User: What surface does this nanobody cover on its target, a GNAT family acetyltransferase from Lachnospiraceae?

Target: MITDHNLPLNYIKKENLTGSYQGMRFMFTKEEEGLLVYIWPEPYCFEKTEDAKKTAKLFDFSEEGKLAAIDWMNEQYQARKSEWQSAVDY

Starting nanobody: QVQLVESGGRLVQTGGSLRLSCAASGDTSLVPKTGWFRQAPGKEREFVAAINRDRVVPYYADSVAGRFTISRDNAKNTVALQMNSLKPEDTAIYYCAAASKRGFRSRYVYWGQGTQVTVSS

Model: It covers a sheet face bearing the target's Met27, Leu36, Tyr38 and Leu58, bordered by acidic Glu31, Glu32 and Asp51 and the stretch from Ile12 to Asn16. Numbering is sequential along each chain, rather than by antibody convention. All structures and binding outcomes here are computed, not measured.

User: What about a variant with tyrosine in place of Arg55, histidine in place of Tyr59 and lysine in place of Tyr108?

Model: The nanobody's Arg55, in CDR2, rests against the target's Asp51. Tyr59 (CDR2) and Tyr108 (CDR3) both hydrogen-bond to target Glu32, and Tyr59 also meets Leu36. The variant ranks far worse, with no reliable placement on the target. Losing both tyrosines may matter, but the mutations cannot be separated.

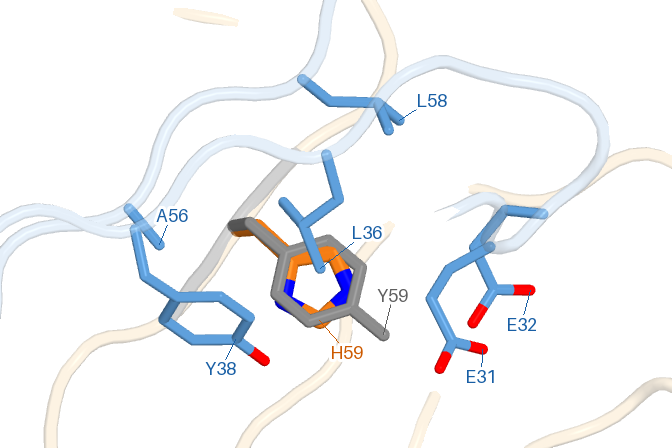
Histidine in place of Tyr59, overlaid on the earlier pose near target Glu32 and Leu36, with the old side chain gray, the new orange and target residues blue. Each close-up shows one of several predicted models, with close polar atoms joined by dashes; the discussion ignores those that don't recur across predictions.

User: And alanine in place of Val56?

Model: This CDR2 valine only grazes the target's Asp51. The variant is a better predicted binder and becomes the best design so far. Alanine settles against Asp51, perhaps because a smaller side chain lets the loop approach.

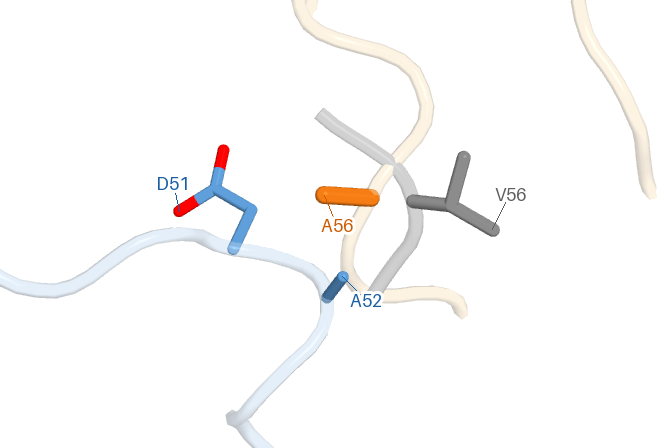
Alanine in place of Val56, with target Asp51 and Ala52.

User: What about serine in place of Asp54, leucine in place of Val57 and serine in place of Pro58?

Model: In CDR2, Asp54 sits near the target's like-charged Asp51, Val57 contacts target Tyr38, Asp51 and Lys54, and Pro58 brushes target Ala56. The variant ranks better, so all three carry forward. Ser54 and the nanobody's Asn52 now hydrogen-bond to Asp51, Leu57 additionally reaches target Thr55, and Ser58 stays peripheral. Relieved repulsion and fuller packing are plausible reasons, though no mutation is isolated.

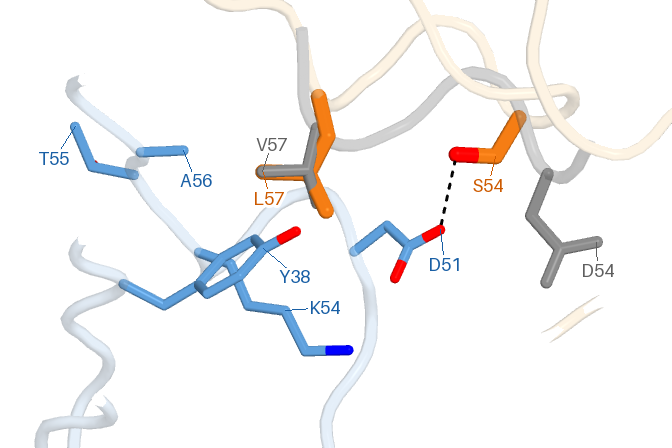
Leucine in place of Val57 and serine in place of Asp54, with target Tyr38, Asp51, Lys54 and Thr55.

User: Serine in place of Leu30?

Model: This CDR1 leucine has no lasting target contact. The variant ranks about level with the best design so far and is not kept. Serine makes no lasting contact either, which probably explains the tie.

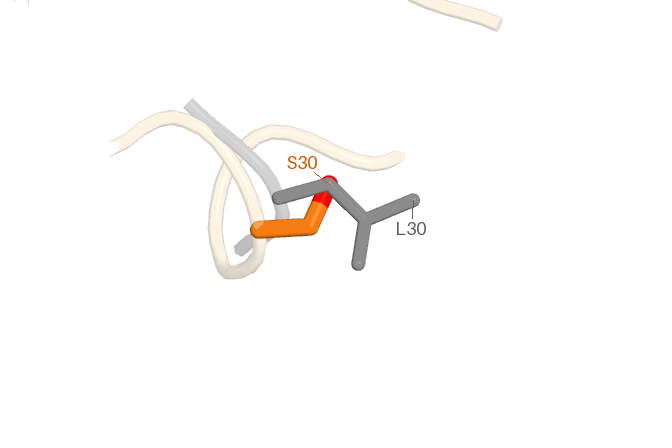
Serine in place of Leu30, with no target residue close enough to draw.

User: How does tyrosine in place of Phe104 fare?

Model: This CDR3 ring nestles among the target's Asn16, Met27, Tyr38 and Phe46. The variant scores far below the best design so far. Tyrosine gains a hydrogen bond to target Glu47 but loses Tyr38, suggesting that the hydroxyl shifts the ring within a largely hydrophobic site.

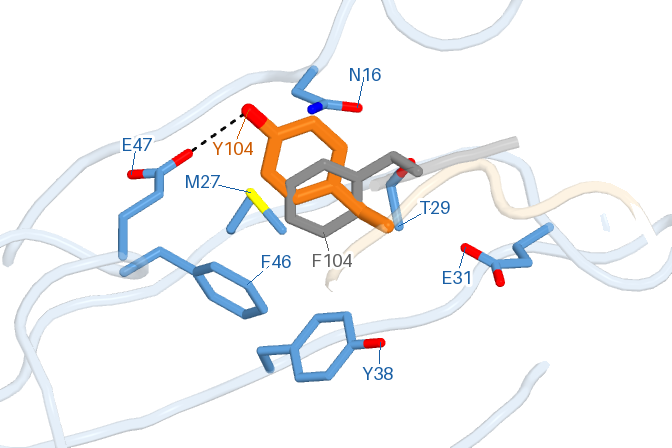
Tyrosine in place of Phe104, with target Met27, Tyr38, Phe46 and Glu47.

User: And tyrosine in place of Arg105?

Model: This CDR3 arginine hydrogen-bonds to the target's Asn16 and the backbone of Ile12, Lys13 and Glu15, while its own backbone bonds to Glu31. The mutation is expected to hurt greatly. Tyrosine finds no steady partner, and neighboring Phe104 loses much of its packing. Arginine's spread of hydrogen-bond donors probably anchors the loop.

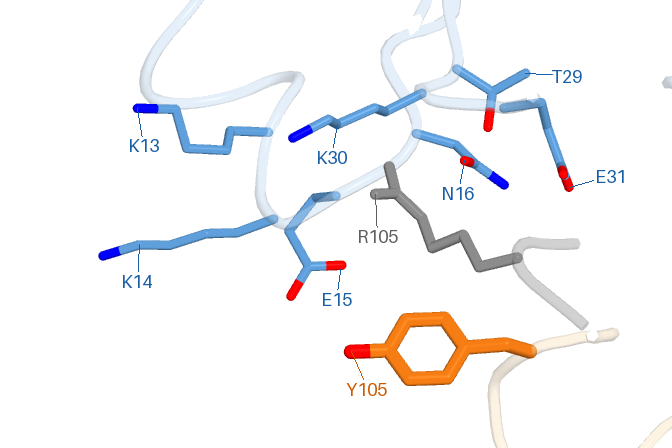
Tyrosine in place of Arg105, with target Lys13, Glu15, Asn16 and Glu31.

User: What about lysine in place of Arg105?

Model: It replaces the same arginine, bonded to the target from Ile12 to Asn16, while keeping the charge. The result is a far poorer predicted binder. Lysine bonds to the backbone of target Lys30 instead, and the nanobody's Phe104 loses Tyr38. Charge alone apparently cannot replace the guanidinium group's geometry.

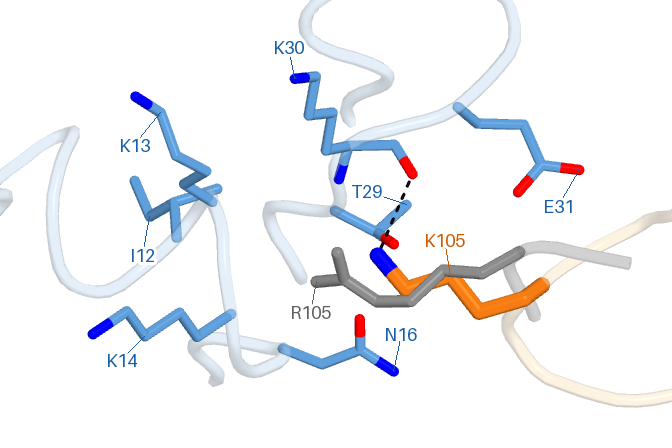
Lysine in place of Arg105, with target Ile12, Lys13, Asn16 and Lys30.

User: Glycine in place of Tyr59?

Model: Tyr59 hydrogen-bonds to the target's Glu32 and now lies across its Leu36, Ala56 and Leu58. This variant ranks far worse, and no dependable pose emerges. Glycine offers neither ring nor hydroxyl, so it likely removes both packing and a polar anchor.

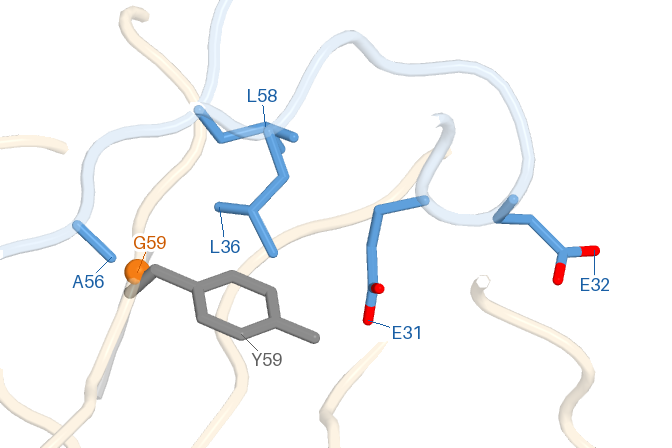
Glycine in place of Tyr59, with target Glu32, Leu36, Ala56 and Leu58.

User: What does glutamate in place of Asn52 do?

Model: Asn52, in CDR2, hydrogen-bonds to the target's Asp51. The mutation is expected to hurt badly. The nanobody's placement becomes uncertain, plausibly because an acid replaces a hydrogen-bond donor beside another acid.

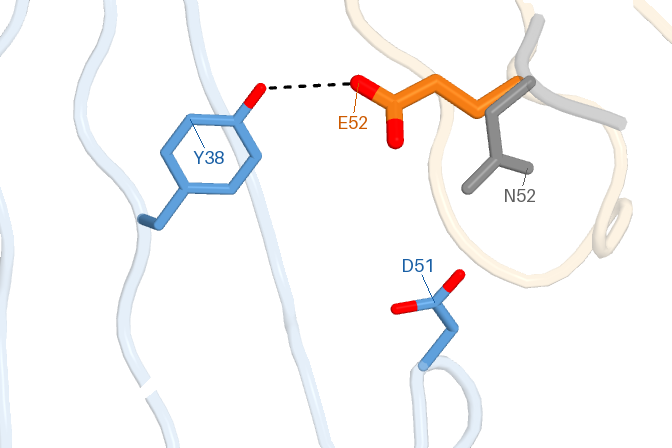
Glutamate in place of Asn52, with target Tyr38 and Asp51.

User: And tyrosine in place of Ser54?

Model: Ser54 sits snugly against the target's Asp51 and hydrogen-bonds to it. The variant scores below the best design so far. Tyrosine only skims Asp51, and the nanobody's Leu57 loses that contact too. The ring is probably too large to put its hydroxyl where serine's fits.

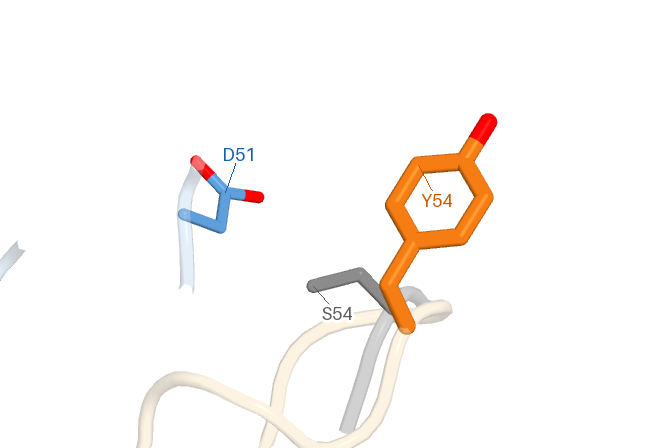
Tyrosine in place of Ser54, with target Asp51.

User: Suppose there is valine in place of Asn52, with glycine in place of both Phe104 and Arg105?

Model: Asn52 bonds to the target's Asp51, Phe104 fills the site around Met27, Tyr38 and Phe46, and Arg105 holds the stretch from Ile12 to Asn16. The combination ranks far worse. Valine touches Asp51 without bonding, and the glycines make only backbone hydrogen bonds, to target Tyr38 and Thr29. These apparently cannot replace the lost side chains, though each mutation's share is unknown.

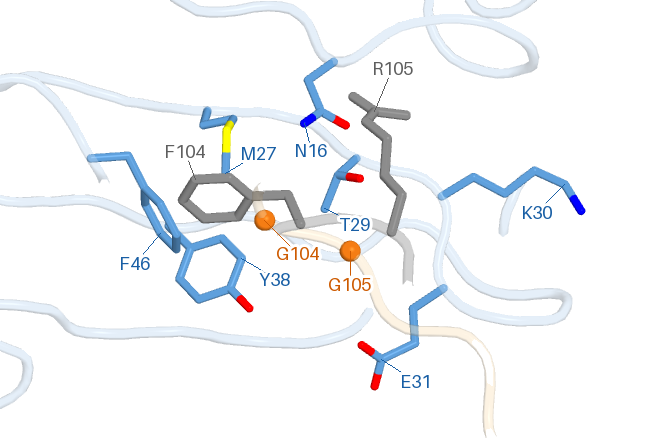
Glycine in place of Arg105 and Phe104, with the old binder overlaid on the new pose near target Met27, Thr29, Tyr38 and Phe46.

User: What about glycine in place of Arg55?

Model: In the best design so far, Arg55 no longer touches the target consistently. The variant is a better predicted binder and takes over as the best design so far. Glycine makes no steady contact either, and its CDR2 neighbors lose some packing on target Asp51 and Ala52. The contacts do not explain the gain, though glycine may ease the loop's turn.

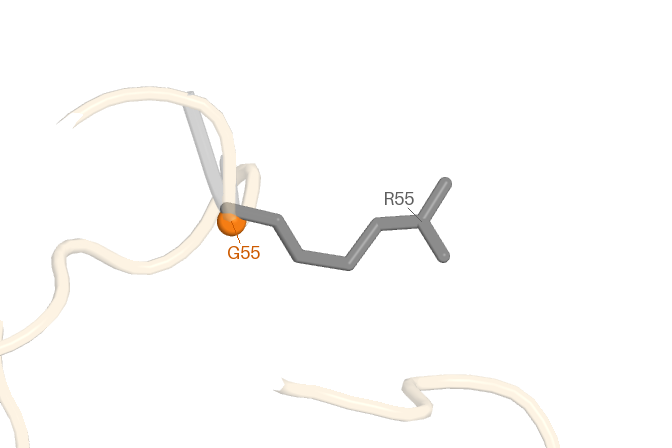
Glycine in place of Arg55, with no target residue close enough to draw.

User: How about glycine in place of Ala56, tyrosine in place of Phe104 and threonine in place of Arg105?

Model: The nanobody's Ala56 leans on target Asp51, while Phe104 and Arg105 hold their sites on either side of target Asn16. This variant scores far below the best design so far. Glycine hardly reaches Asp51, tyrosine again trades Tyr38 for Glu47, and threonine merely brushes target Lys30 and Glu31. The CDR3 losses could account for this, so glycine's own effect is unclear.

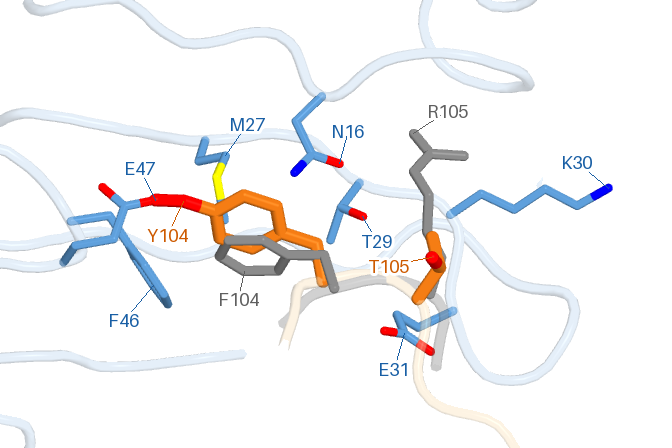
Tyrosine in place of Phe104 and threonine in place of Arg105, with target Asn16, Lys30, Glu31 and Glu47.

User: Aspartate in place of Ser58?

Model: Ser58 has only glancing contact with the target's Ala56. The ranking is essentially unchanged, and serine stays. Aspartate touches just as lightly, so this position seems peripheral enough to tolerate an acid.

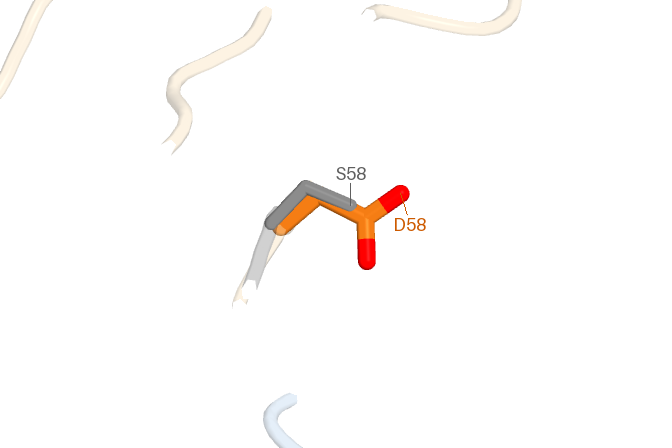
Aspartate in place of Ser58, with no target residue close enough to draw.

User: And leucine in place of Arg105?

Model: Besides its hydrogen bonds, Arg105 lies along the target's Lys14 and Glu15. The variant is a much poorer predicted binder. Leucine keeps no steady contact, and the nanobody's Phe104 loses target Tyr38. A hydrocarbon side chain presumably has little to offer these backbone oxygens.

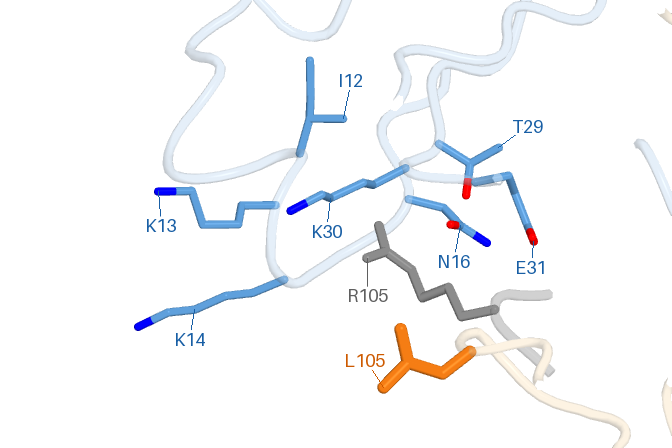
Leucine in place of Arg105, with target Ile12, Lys13, Lys14 and Asn16.

User: What about arginine in place of Ala56, asparagine in place of Ser58 and phenylalanine in place of Tyr108?

Model: The nanobody's Ala56 contacts target Asp51, Ser58 grazes target Ala56, and Tyr108 hydrogen-bonds to target Glu32. Together the mutations are expected to hurt greatly. Arginine lies against target Asp51 and Ala52 without a salt bridge, asparagine remains marginal, and phenylalanine touches Glu32 but cannot bond. The nanobody's Tyr59 also loses target Leu58. The missing hydroxyl or arginine's bulk could be responsible, but neither is isolated.

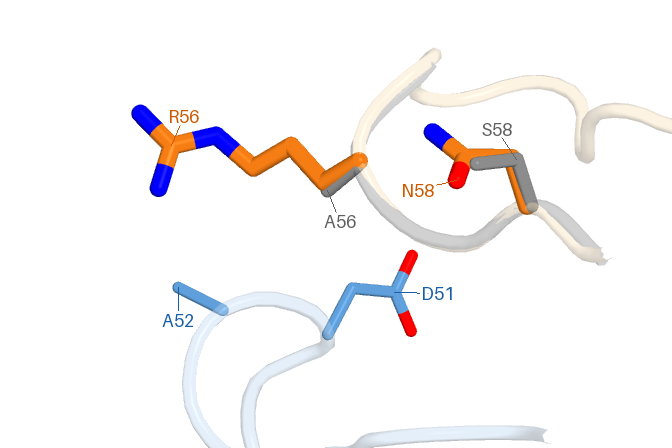
Arginine in place of Ala56 and asparagine in place of Ser58, with target Asp51 and Ala52.

User: Which design is best overall?

Model: It is the one carrying Ser54, Gly55, Ala56, Leu57 and Ser58, all in CDR2. It ranks far better than the start, and its predicted interface is confident.

Final nanobody: QVQLVESGGRLVQTGGSLRLSCAASGDTSLVPKTGWFRQAPGKEREFVAAINRSGALSYYADSVAGRFTISRDNAKNTVALQMNSLKPEDTAIYYCAAASKRGFRSRYVYWGQGTQVTVSS

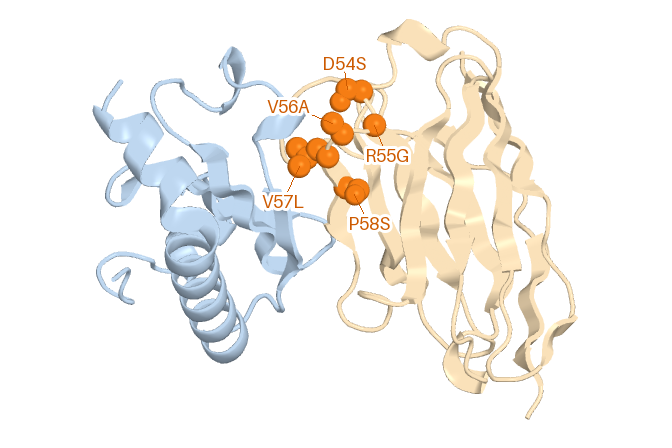
The whole final complex, with the target pale blue, the binder pale orange and side chains that differ from the start as orange spheres.

User: So what does this target want from a binder?

Model: The predictions favor arginine at nanobody position 105 for the target backbone around Ile12 to Glu15, phenylalanine at 104 among target Met27, Tyr38 and Phe46, and tyrosine at 59 bridging target Glu32 and the nearby leucines. The nanobody's Lys33, Phe47 and Tyr108 also gather around Glu32, though none is varied alone.

Near the target's Asp51, they favor small, neutral nanobody residues: hydrogen-bond donors at 52 and 54, glycine at 55 and alanine at 56, with Leu57 packing alongside. Positions 30 and 58 appear tolerant. They disfavor acids facing Asp51, bulk at 54, stripping the ring from 59, and even conservative substitutions at 104 or 105.